Minibinder variants against D-alanine--poly(phosphoribitol) ligase subunit 2

The binder covered a surface of D-alanine--poly(phosphoribitol) ligase subunit 2 where helices and loops formed a hydrophobic patch bordered by acidic side chains and exposed backbone. All complexes described here were modelled, and the binding outcomes drawn from them were predictions rather than measurements.

Target sequence: MTDTKAQLRNYIQDNFIMGAAAAKFSDADSFMEHAILDSTGFLELITYLEESFGIAVGDEEMIPENLDSIDNLVAFIGRKRAA

Starting 77-residue minibinder: SPNLSPEEQKADLKRISRAIYSLWLRAERAKRRGERDSKAIAEAKRLIELFKRKKAEYGIKDVELDWIFLEFLKENP

In the starting model, the binder's first helix laid Y21, W24 and L25 across a patch that included target M32, F42 and M62. Binder R18 and R29 paired with acidic residues at its border, and I68 in the third helix met target D38. Each mutant was made from the running best, initially this design, and compared with it.

Upon Y21G in the first helix, the complex was predicted to form less readily. The tyrosine had rested against target M32, F42, I63 and P64, whereas the mutant could not be placed reliably. Glycine has no side chain to cover that patch and also tends to destabilize helices, and either effect could have contributed.

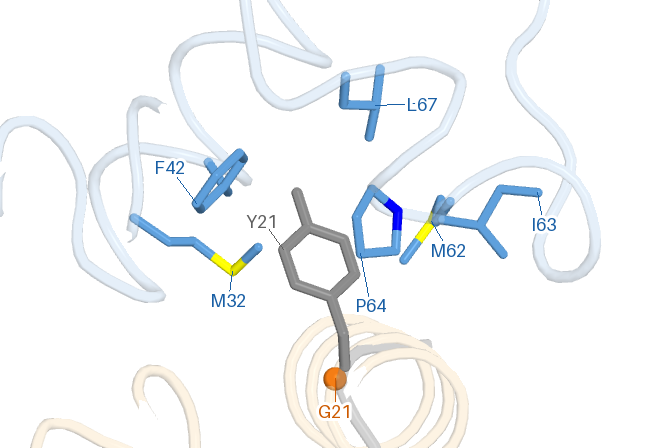
Y21G is shown with the old side chain in gray, the new residue in orange and target residues, including M32, F42, I63 and P64, in blue. These views use one predicted model apiece and draw its polar contacts as dashes; the text goes by what most predictions agree on, which may be fewer bonds.

The R29V variant's predicted binding fell far short of the running best. From the first helix, the arginine had lain against target L43 and M62, hydrogen-bonded to the V57 backbone and formed a salt bridge with D59. No dependable binding arrangement emerged with valine, probably because a short, nonpolar side chain could supply neither polar interaction.

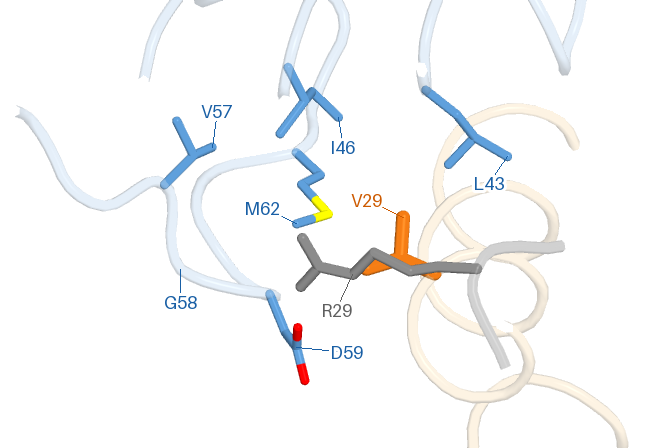
R29V is shown with target L43, V57, D59 and M62.

Mutant I68Q showed greatly enhanced predicted binding and became the running best. Glutamine kept the third helix's contact with target D38 and added M32, although binder L25 lost touch with target L43. A polar amide probably suited the acidic surroundings better than isoleucine did.

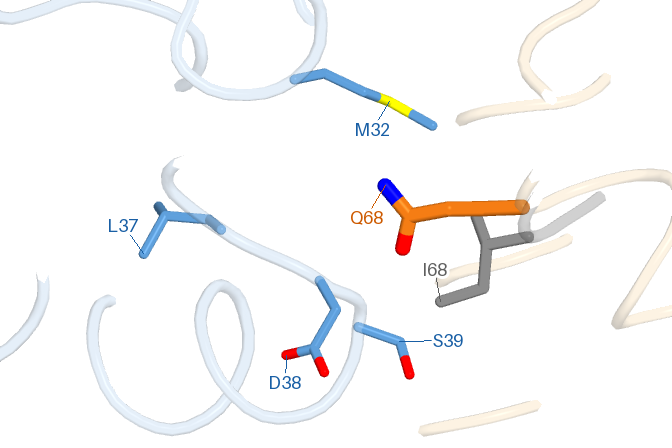
I68Q is shown beside target M32, L37, D38 and S39.

Y21V/S22N/R29L was flagged for a large predicted loss of affinity. These first-helix mutations removed the tyrosine from the hydrophobic patch, replaced a serine that only grazed target D59, M62 and I63, and took away the arginine paired with target D59. The modelled placement became uncertain. The loss could not be assigned to any one mutation, though it agreed with the earlier results at binder positions 21 and 29.

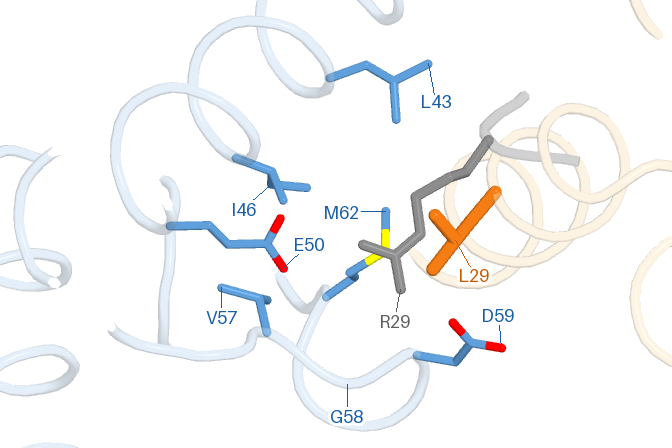
R29L is shown with target L43, V57, D59 and M62.

The F69Y variant seemed, in the model, to bind about as strongly as the running best and was not kept. Both rings contacted target M32 from the third helix, so the added hydroxyl apparently contributed little.

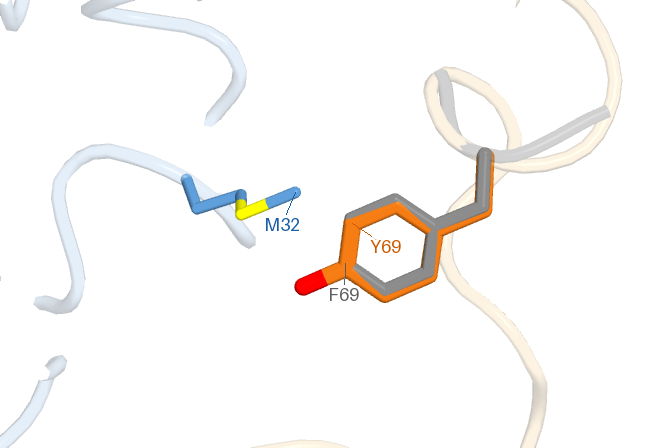
F69Y is shown next to target M32.

Upon L25Y, the complex was predicted to form far less readily. This first-helix leucine had fitted against target S39, F42 and M62, and the mutant had no well-defined position on the target. The larger, more rigid tyrosine may have been too bulky for the middle of the interface.

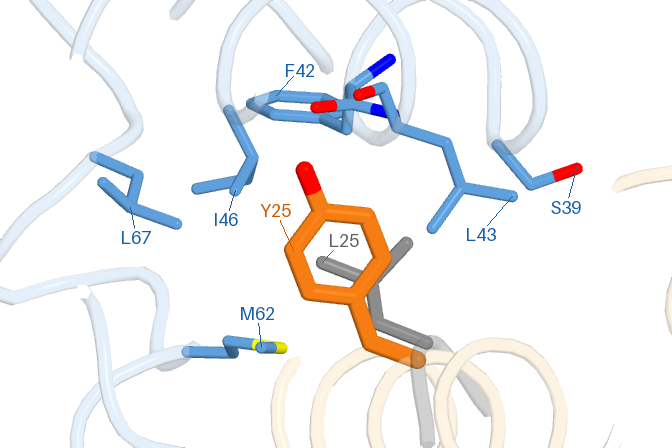
L25Y is shown among target S39, F42, L43 and M62.

The R18D/D66P/L73A variant outperformed the running best in predicted binding, and all three mutations were carried forward. In the first helix, D18 kept contact with target P64 but gave up the arginine's salt bridge to target E65. In a binder loop, P66 met target M32 as the aspartate had, while position 73 in the third helix made no consistent target contact before or after. Binder E28 gained a hydrogen bond to target S39. Proline may have steadied the loop, but no mutation was tested alone, so the gain belonged to the set.

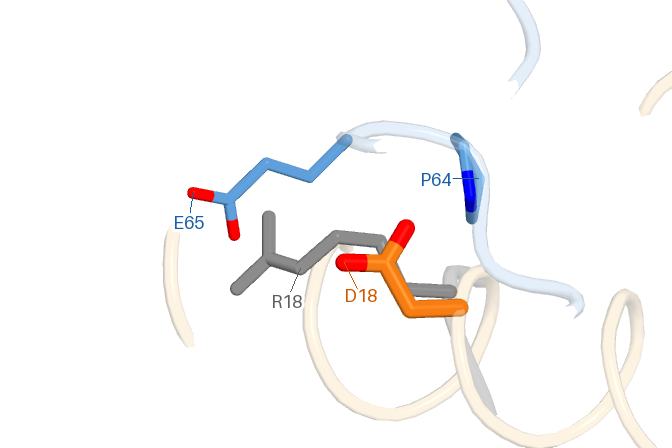
R18D is shown with target P64 and E65.

Mutant R32N left predicted binding about the same and was not adopted. The first-helix arginine had leaned on target L43, which the shorter asparagine only brushed, suggesting that this contact mattered little.

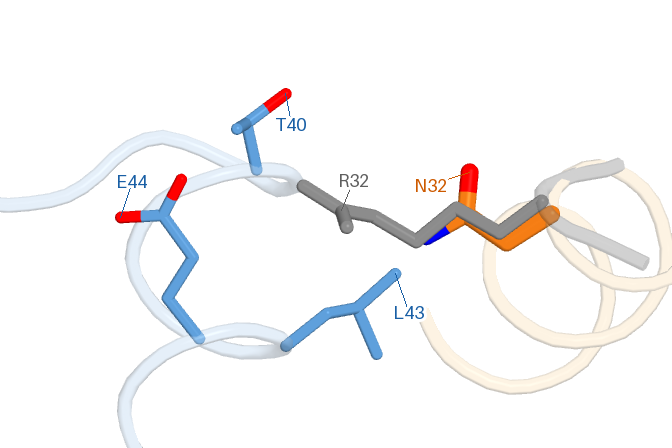
R32N is shown near target T40, L43 and E44.

S22T was flagged for a predicted gain in affinity and became the running best. The serine had made only glancing contact with target D59, M62 and I63, whereas threonine hydrogen-bonded to the M62 backbone. Serine had made that bond in the starting model, so threonine's extra methyl group may have helped hold this first-helix hydroxyl in a bonding orientation.

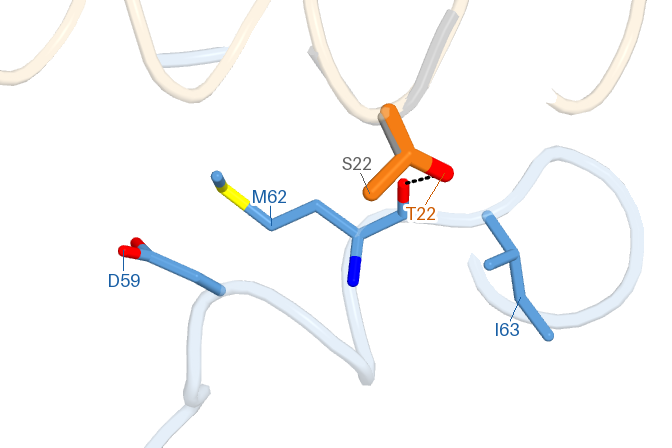
S22T is shown with target D59, M62 and I63.

The R26Y variant appeared, by prediction, to bind less strongly than the running best. Tyrosine kept this first-helix position in contact with target D59 and M62, and binder E28 gained a hydrogen bond to target T40 and contact with L43. However, binder R29 lost its bond to the target V57 backbone, and binder R32 lost a salt bridge it had by then formed with target E44. A positive charge probably suited the neighbouring acidic loop better than a neutral ring.

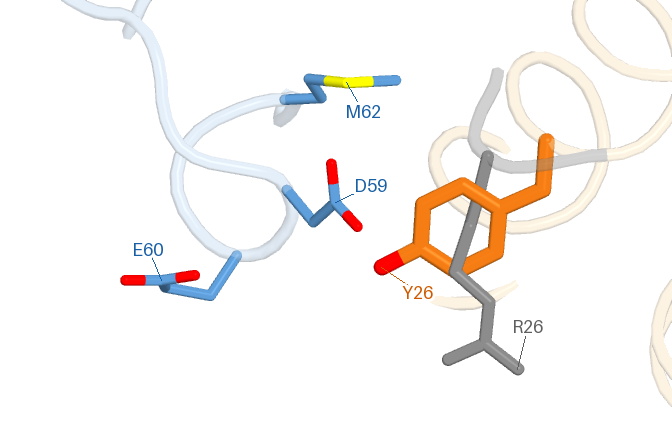
R26Y is shown beside target D59, E60 and M62.

Upon F69I, the complex was predicted to form about as readily, and phenylalanine was retained. Isoleucine also lay against target M32, suggesting that this contact did not require an aromatic ring.

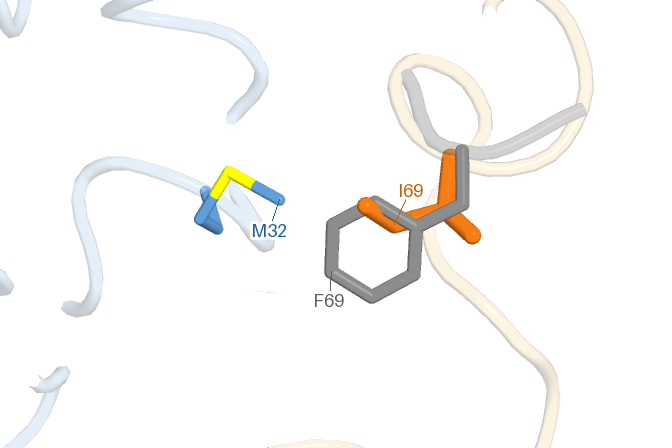
F69I is shown with target M32.

The Y21L variant's computed binding underperformed the running best by a wide margin. Leucine still reached target M32 and P64 but no longer met F42, M62 or I63. Binder T22 picked up contact with target I63, while the links from binder E28 and R32 to target S39 and E44, respectively, disappeared. Leucine apparently could not reproduce the ring's broad fit over the patch.

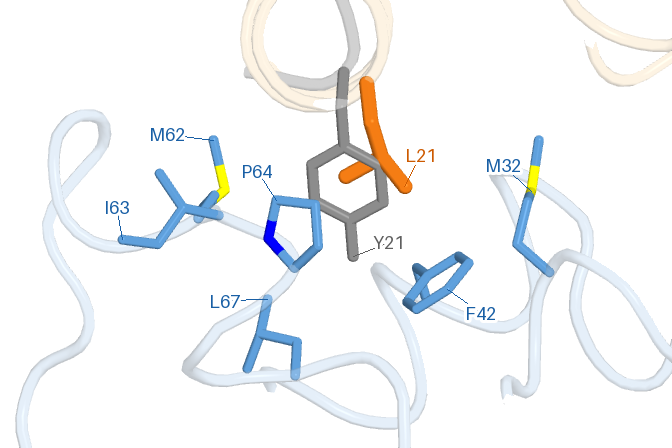
Y21L is shown among target M32, F42, M62, I63 and P64.

Mutant Y21M had diminished predicted binding. Methionine reached all of the tyrosine's partners as well as target L67, and binder L25 regained target L43. However, binder R29 lost its bond to the target V57 backbone, and the salt bridge to target E44 was absent. A flexible chain may have covered the patch without seating the helix as the ring did.

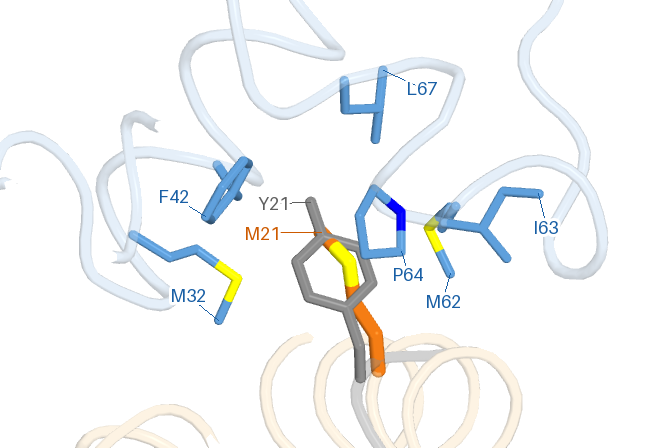
Y21M is shown with target M32, F42, M62, I63, P64 and L67.

Y21W was flagged for a large drop in predicted affinity. Tryptophan kept the tyrosine's contacts and added target D68, but binder R29 and Q68 lost their hydrogen bonds to the backbone of target V57 and L37, respectively, and the salt bridge to target E44 was again lost. The bigger ring may have displaced the binder, implying that this site depended on shape as well as hydrophobicity.

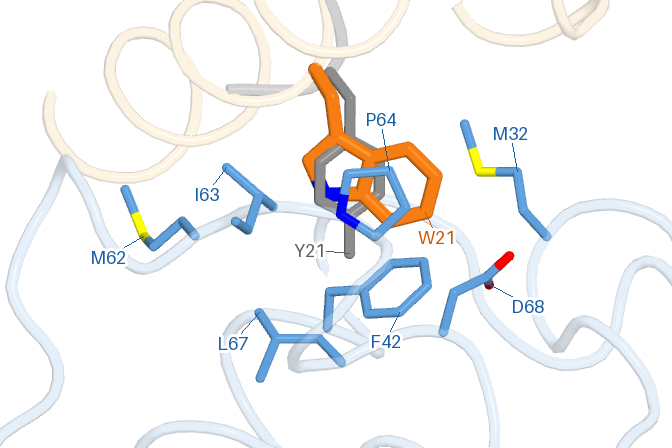
Y21W is shown with target M32, F42, M62, I63, P64 and D68.

In the model, the Q68W variant seemed to bind less strongly than the running best. By this stage the glutamine hydrogen-bonded to the backbone of target M32 and L37, whereas tryptophan lay against target M32, A35 and D38 without those bonds. Binder L25 gained contact with target L43, binder R32 traded its salt bridge with target E44 for a hydrogen bond to T40, and binder E28 lost its bond to target S39. Like isoleucine, tryptophan probably matched this polar edge less well than an amide.

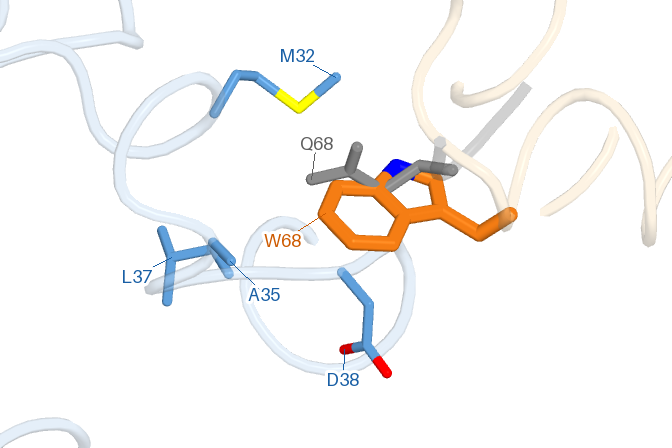
Q68W is shown beside target M32, A35, L37 and D38.

Upon F69H, the complex was predicted to form less readily. Histidine only skimmed target M32, and the salt bridge from binder R32 to target E44 was lost. The more polar ring probably offered the methionine less hydrophobic surface than phenylalanine, tyrosine or isoleucine had.

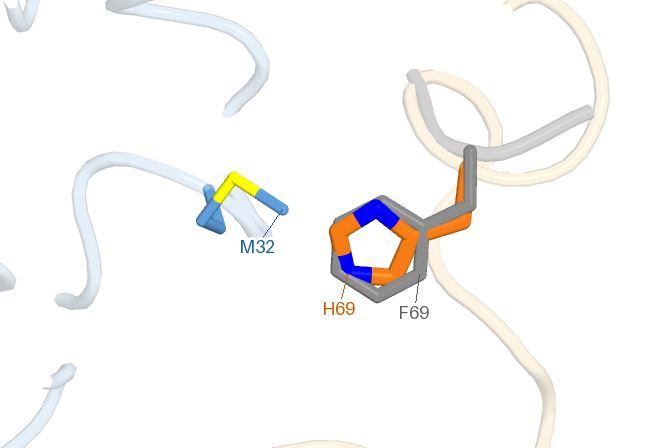
F69H is shown next to target M32.

The R32K variant's predicted binding paralleled that of the running best, and arginine was retained. Lysine kept contact with target L43 but formed no salt bridge with E44. That bridge therefore seemed dispensable, and its absence alone was unlikely to explain the earlier losses.

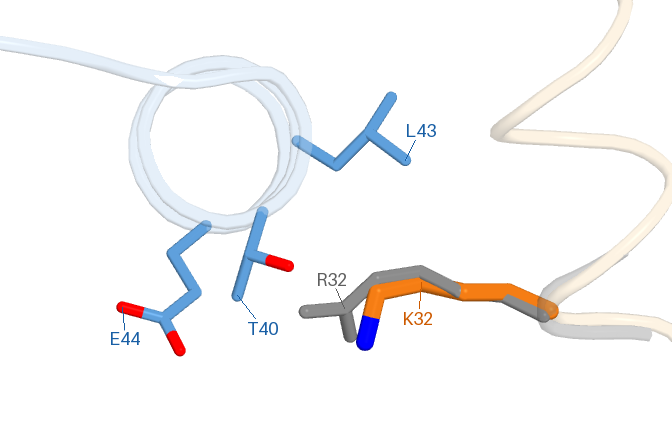
R32K is shown with target T40, L43 and E44.

The best design overall carried R18D/S22T/D66P/I68Q/L73A. It was predicted to bind far better than the starting design, and its interface was modelled with confidence.

Final sequence: SPNLSPEEQKADLKRISDAIYTLWLRAERAKRRGERDSKAIAEAKRLIELFKRKKAEYGIKDVELPWQFLEFAKENP

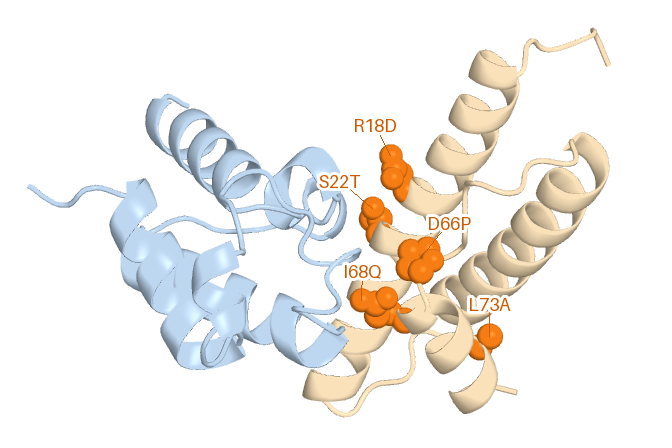
The final complex is shown with the target in pale blue, the binder in pale orange and the side chains that differ from the start as orange spheres.

The predictions favored a binder whose first helix covered target M32, F42 and M62 with closely fitting side chains: tyrosine at position 21, leucine at 25 and tryptophan at 24, although the last was never varied. Around this core they favored polar groups that bonded to the target backbone, namely threonine at 22 for target M62, glutamine at 68 for target M32 and L37, and arginine at 29 for target V57, with its charge paired to target D59. Arginine was also preferred to tyrosine at binder position 26. Position 69 accepted phenylalanine, tyrosine or isoleucine, position 32 tolerated asparagine or lysine, and D18, P66 and A73 were supported only as a group. The predictions argued against smaller, more flexible or larger replacements for binder Y21, a bulky ring at 25, short nonpolar residues at 29, hydrophobic residues at 68 and histidine at 69.